# Reading a nanobody interface with a DUF7344 protein

The starting design is a 115-residue nanobody modelled against a DUF7344 domain-containing protein from Natrialbaceae, where it rests mainly on loops and strands. Every structure and binding outcome here is computed, and none is measured.

Target: MVFRCIWDMLDEIMAALANGHRRQLLVALLEHNPQEAVQTPEGVRVDGEQLANLQVEMYHNHLPRLEEAGFITWDREQHVVERGPQFEQIKPVLEVFEENANELPVDWP

Starting nanobody: QLQLVESGGGLVQAGGSMRLSCAASRNLDDYSMGWHRQAPGKQRELVAKTLDGRTLYADSVKGRFTISRDNTKNTVYLQMNSLKVEDTAVYYCAALDKKTLEAYWGQGTQVTVSS

Predicted starting complex, target first:
Amino acid sequence: MVFRCIWDMLDEIMAALANGHRRQLLVALLEHNPQEAVQTPEGVRVDGEQLANLQVEMYHNHLPRLEEAGFITWDREQHVVERGPQFEQIKPVLEVFEENANELPVDWP
Amino acid sequence: QLQLVESGGGLVQAGGSMRLSCAASRNLDDYSMGWHRQAPGKQRELVAKTLDGRTLYADSVKGRFTISRDNTKNTVYLQMNSLKVEDTAVYYCAALDKKTLEAYWGQGTQVTVSS
């Protein structure tokens, strides 16, 4: 069954946007390609438990989901993500939200 | 406990070249090494990474910058050619432990490209 290939792309786009970590990564990719797979604080070591929890969520949930939808390509060894083959499909939606960010909840992206 | 110290930054004219160095306090075999930069008022962005002889570059620096590492000296380099004013930033050396994903950062070195 090839239902993923003919599924409504808007549903996949909205599913991708239904999480803050995924939104932050996708918006970052809109501005600068490529991105680190896990965003780390500049120059200061963060609490190891908080960092480990974020890494688990990104690696086991968010990055696989975005890669399966084609929005990113993920280099697991270098821990880098790039715009994927379907990024051009989500890009206009991200741009609409960014252009109207002042009308969105304060936690956008 | 890995410590990283950047050096080599300074003032350079557009079109010029500069080489950054990052000295590590211990062996780098287990680390993905990279350079990031942060311009005033902007988010920190990835510039280049290297792991096991493979390299990766930001779109904005491809063809102009070269990352390399010398594991015998525990040192990573960033050769920056054809510099542009938009390359002006604080450049940070970063190491990512391949197994634990713990990240280590240097304190940064300023690069200023004048027109």

Residues are numbered sequentially along each chain, not by an antibody scheme. From the binder's CDR2, Lys49 and Arg54 form salt bridges with target Glu36 and Glu77, respectively, while Leu51 lies against target Glu77 and Gln78, and Leu56 against target Val80. From CDR3, Leu96 and Leu101 touch target His79. Framework residues add hydrogen bonds to target His32, Asn33 and Glu36. Each variant is compared with the working design, the best one so far.

## K49L

Our model suggests that K49L severely hinders recognition of the target. Binder Lys49 pairs with target Glu36, hydrogen-bonds to the Gln78 backbone and leans on Val80. Leucine can supply neither polar interaction, which may be why the variant cannot be placed reliably on the target. Lysine stays.

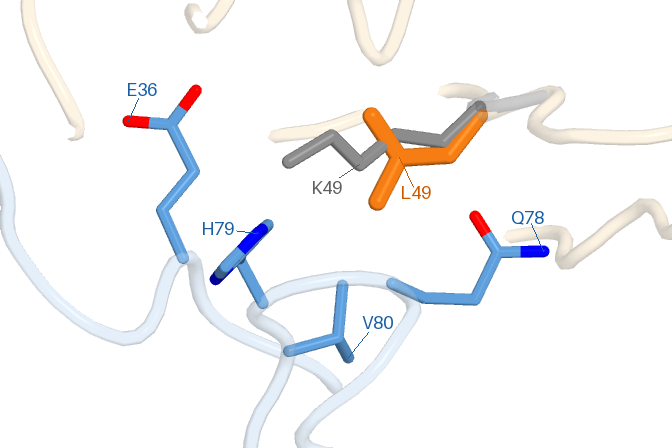
K49L is shown with the old side chain in gray, the new one in orange, and target Glu36, Gln78, His79 and Val80 in blue. Throughout, dashed lines are the polar contacts of just the one model drawn; a bond that most other predictions lack is treated as absent in the text.

## L96T

Grafting L96T onto the working design improves its predicted grip. Binder Leu96 touches target His79, whereas threonine has no persistent contact, and the backbone hydrogen bond between binder Leu46 and target His32 disappears. These contacts do not explain the gain. L96T is carried forward.

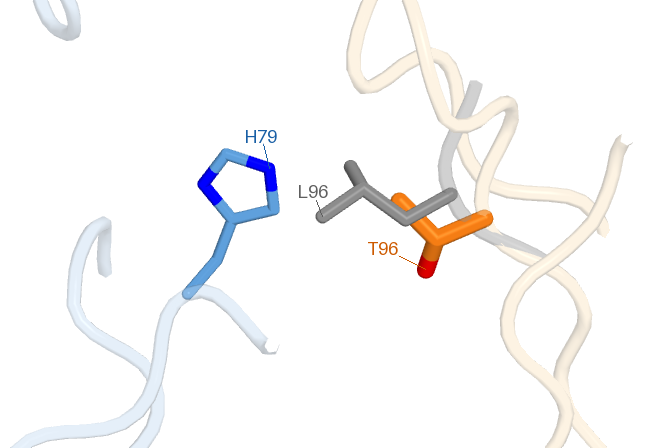
L96T is shown beside target His79.

## R54N

The modelled interaction is essentially unaffected by R54N. Binder Arg54 now forms salt bridges with target Asp75 and Glu77, and asparagine trades these for a backbone hydrogen bond with target Gln78. One polar attachment may compensate for the other. The working design keeps arginine.

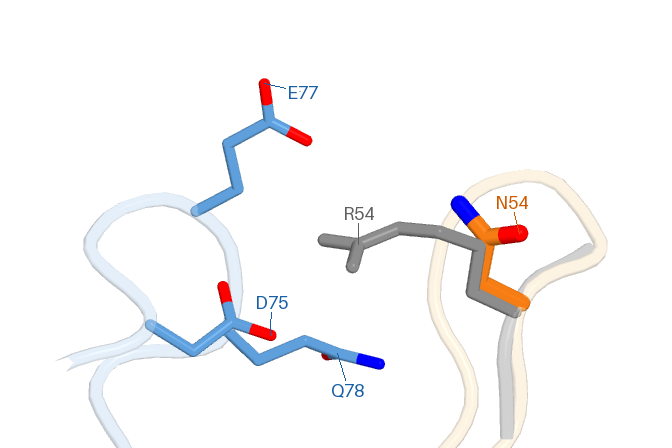
R54N is shown with target Asp75, Glu77 and Gln78.

## L56W

In the prediction, the L56W variant looks like a worse binder than the working design. Binder Leu56 sits against target Pro34 and Val80, while tryptophan leaves Pro34 and spreads over Asp75, Gln78, Val80 and Glu82. Its bulky ring may suit this largely polar patch poorly, despite the wider contact. Tryptophan is set aside.

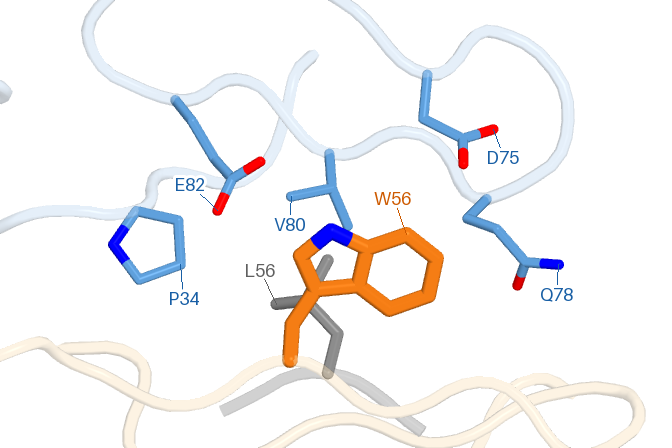
L56W is shown with target Pro34, Asp75, Gln78, Val80 and Glu82.

## Y57F

With Y57F, the complex is expected to be about as stable as before. Either ring at this CDR2 position only grazes target Pro34, suggesting that the tyrosine hydroxyl contributes little. A new contact between binder Arg44 and target Glu42 brings no evident benefit, and tyrosine stays.

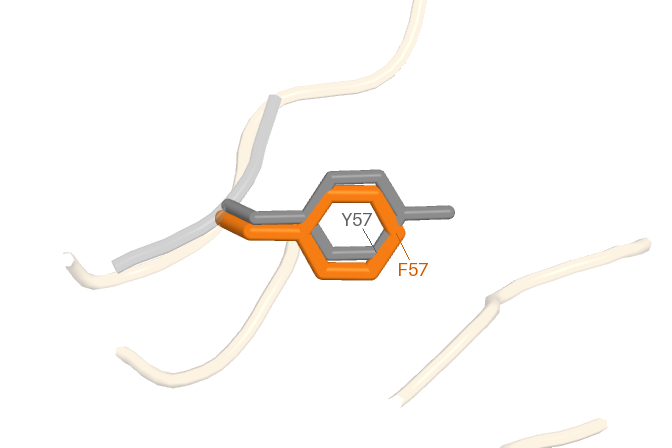
Y57F is shown with no target residue near enough to draw.

## L101N

L101N appears to boost computed binding. Asparagine preserves the leucine's contacts with target Gln55 and His79, and its amide adds a hydrogen bond to Gln55. Target Gln78 also gains a contact with binder Ser32 and backbone hydrogen bonds with binder Thr50 and Leu51, so the benefit may extend beyond CDR3. L101N joins L96T in the working design.

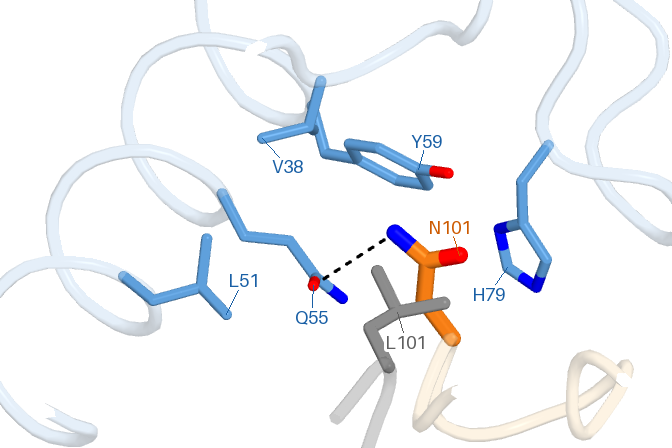
L101N is shown with target residues including Val38, Gln55 and His79.

## K98L

The model suggests that K98L hinders recognition. In CDR3, Lys98 lies against target Glu77 and shares a backbone hydrogen bond with target His79. Leucine holds neither, and the newly gained contacts with target Gln78 vanish too. A long, positive side chain probably suits the acidic neighbor better, and lysine is retained.

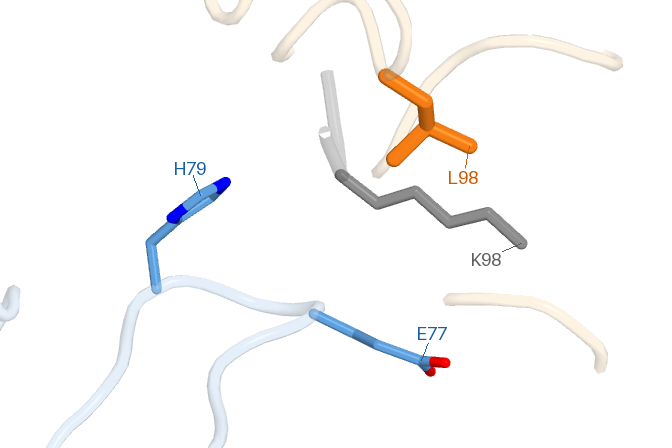
K98L is shown with target Glu77 and His79.

## A58F

Adding A58F leaves the predicted grip about the same. Binder Ala58 only brushes target Asn33 and Pro34. Phenylalanine reaches target His32, and binder Arg54 gains a backbone hydrogen bond with target Gln78. The position seems to have room for a ring without rewarding it, and alanine stays.

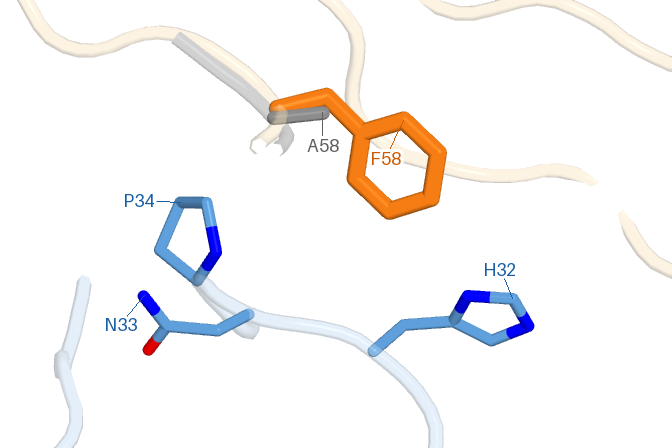
A58F is shown with target His32, Asn33 and Pro34.

## D52P

The computed interaction suffers greatly with D52P. Binder Asp52 sits near target Glu77, so removing its like charge might seem helpful. Yet proline makes no lasting contact, target Gln78 loses its packing with binder Ser32 and its backbone bond with binder Leu51, and binder Thr96 loses the contact it now has with target His79. Proline's constrained backbone may distort CDR2. Aspartate stays.

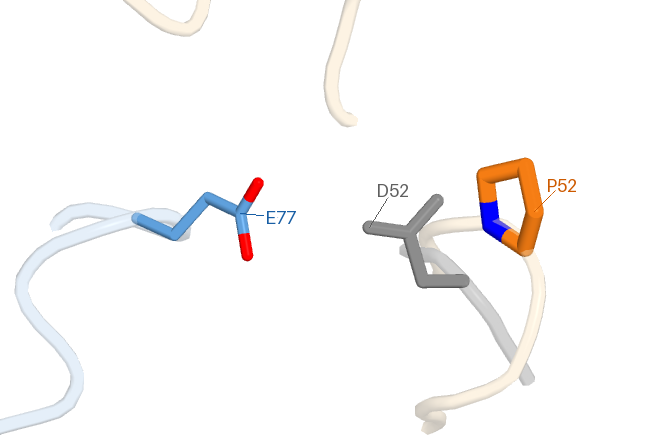
D52P is shown beside target Glu77.

## K49M

The K49M variant is predicted to be a far worse binder than the working design. Methionine approximates lysine's reach but cannot replace its salt bridge to target Glu36 or its hydrogen bond to the Gln78 backbone. As with leucine, no dependable binding arrangement emerges, which points to the charged amino group as the important feature. Lysine is kept.

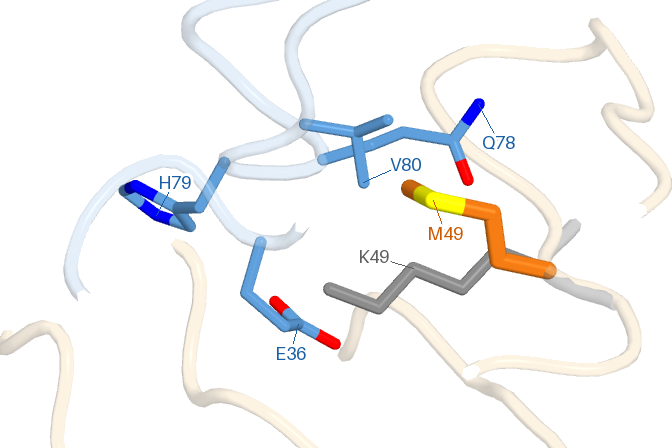
K49M is laid onto the earlier design's pose, with target Glu36, Gln78, His79 and Val80.

## R54G

If the binder acquires R54G, the complex is expected to be much less stable. The salt bridges to target Asp75 and Glu77 go unreplaced, and target Gln78 loses contacts with binder Ser32, Lys49 and Thr50. Since asparagine is tolerated in an earlier background, lost charge alone is an unlikely explanation. Glycine may both remove a polar attachment and make the loop too flexible. Arginine stays.

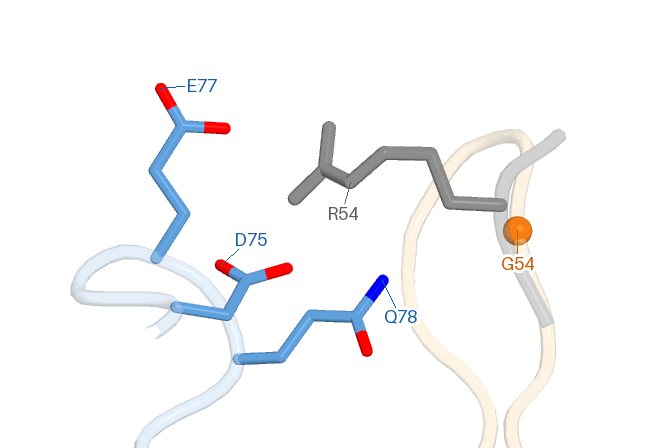
R54G is shown with target Asp75, Glu77 and Gln78.

## L51G

L51G appears to compromise predicted binding. Glycine keeps the backbone hydrogen bond with target Gln78 but has no side chain to lay across Glu77 and Gln78 as leucine does. Binder Ser32, Lys49 and Thr50 also lose contacts with Gln78, and a new backbone bond between that residue and binder Arg54 apparently cannot compensate. Leucine remains.

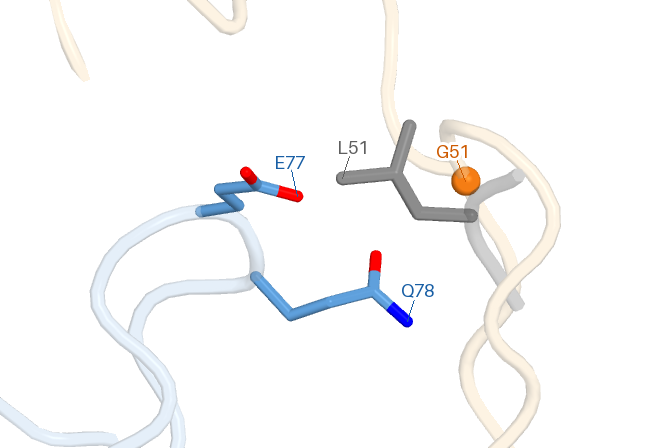
L51G is shown with target Glu77 and Gln78.

## L51Q

Our model suggests that L51Q also hinders recognition. Glutamine hydrogen-bonds to the backbone of target Glu77 but gives up leucine's packing and its backbone bond with Gln78. Binder Ser32 disengages from target Gln78, and binder Leu46 from target Val80. Together with the glycine result, this suggests that nonpolar bulk matters here. Leucine is again kept.

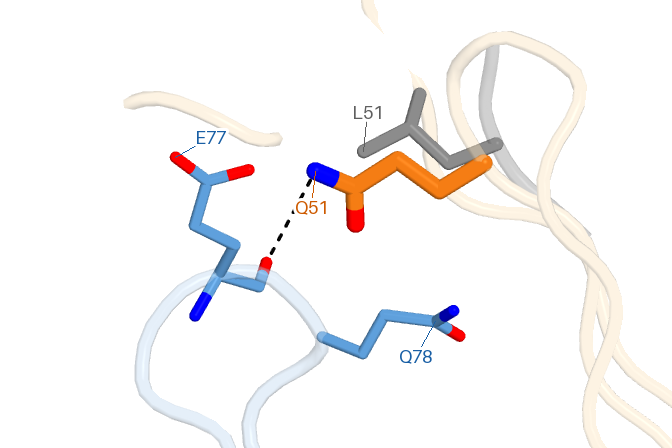
L51Q is shown with target Glu77 and Gln78, with the old binder laid onto the new pose.

## T96V

Introducing T96V loosens the modelled grip. Valine resembles threonine in shape, yet it loses the contact with target His79, while binder Ser32 and Thr50 lose their links to target Gln78. Gains elsewhere, including a hydrogen bond from binder Asn101 to His79, do not make up for this. Threonine outperforms both leucine and valine, so its polarity may matter, although it shows no hydrogen bond to the target. It stays.

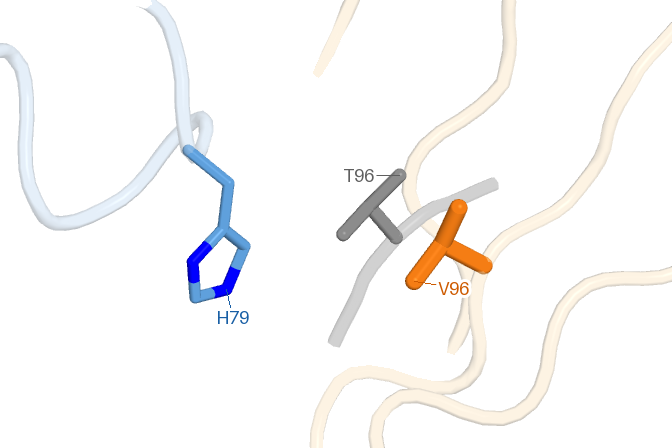
T96V is shown beside target His79.

## D97S

The predicted interaction suffers with D97S. Binder Asp97 shares a backbone hydrogen bond with target His79, whereas serine makes no stable contact. Binder Lys98 also slips off target Glu77, and some contacts with target Gln78 disappear, despite new ones at Pro34 and His79. Aspartate may help shape CDR3, and it is retained.

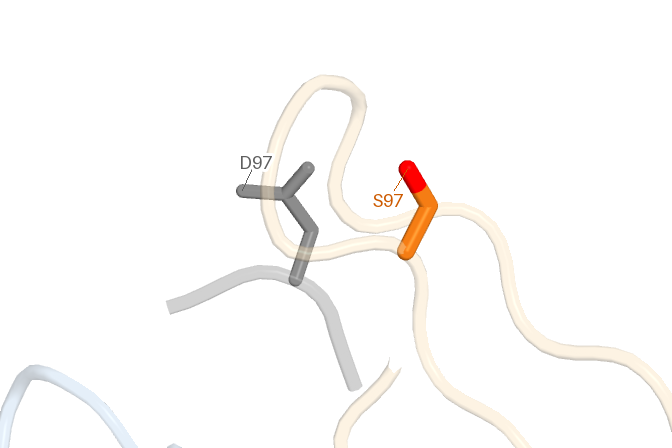
D97S is shown with no target residue near enough to draw.

## L56V

L56V appears to strengthen computed binding. In the current working design, binder Leu56 touches target Gln78, Val80 and Glu82, while valine settles against Pro34 and Glu82. Given the tryptophan result, a compact hydrophobic side chain may fit this spot best. L56V is carried forward.

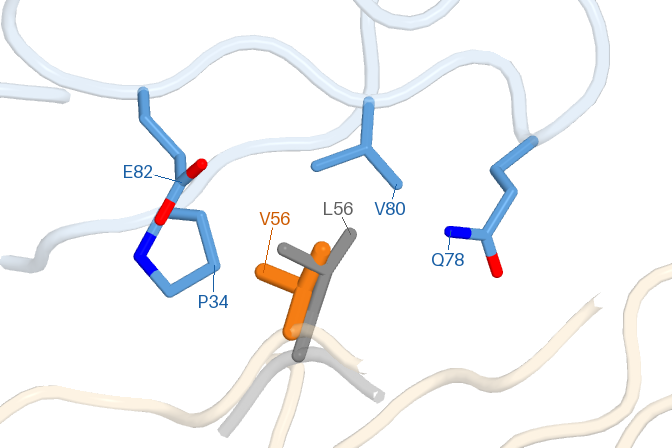
L56V is shown with target Pro34, Gln78, Val80 and Glu82.

## L56V+L96T+L101N

The best design overall carries L56V+L96T+L101N. It is predicted to bind far better than the start, with moderate confidence in the modelled interface.

Final nanobody: QLQLVESGGGLVQAGGSMRLSCAASRNLDDYSMGWHRQAPGKQRELVAKTLDGRTVYADSVKGRFTISRDNTKNTVYLQMNSLKVEDTAVYYCAATDKKTNEAYWGQGTQVTVSS

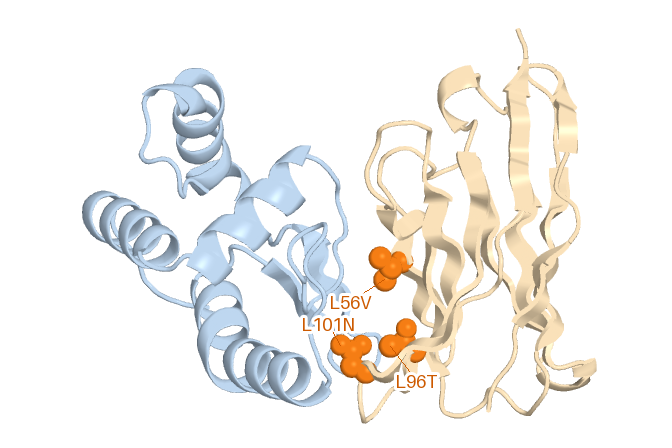
The whole final complex is shown with the target in pale blue, the binder in pale orange, and the side chains of L56V+L96T+L101N as orange spheres.

## What this target wants from a binder

The predictions favor a binder that holds the target's Glu77, Gln78 and His79 with its CDRs while its framework hydrogen-bonds to target His32, Asn33 and Glu36. Lost contacts with target Gln78 recur among the poorer variants, even when the mutation lies in CDR3.

In CDR2, they favor lysine at 49 to pair with target Glu36, leucine at 51 for packing, a polar residue such as arginine or asparagine at 54, and a compact valine at 56. In CDR3, they favor the polar Thr96 and Asn101 beside target His79, with Asp97 and Lys98 preserved. Asn101 no longer bonds to target Gln55 in the final model, so that bond may be dispensable. Binder positions 57 and 58 accept phenylalanine without benefit.

The predictions argue against hydrophobic replacements at binder positions 49, 96 and 98, glycine at 51 or 54, glutamine at 51, proline at 52, tryptophan at 56 and serine at 97.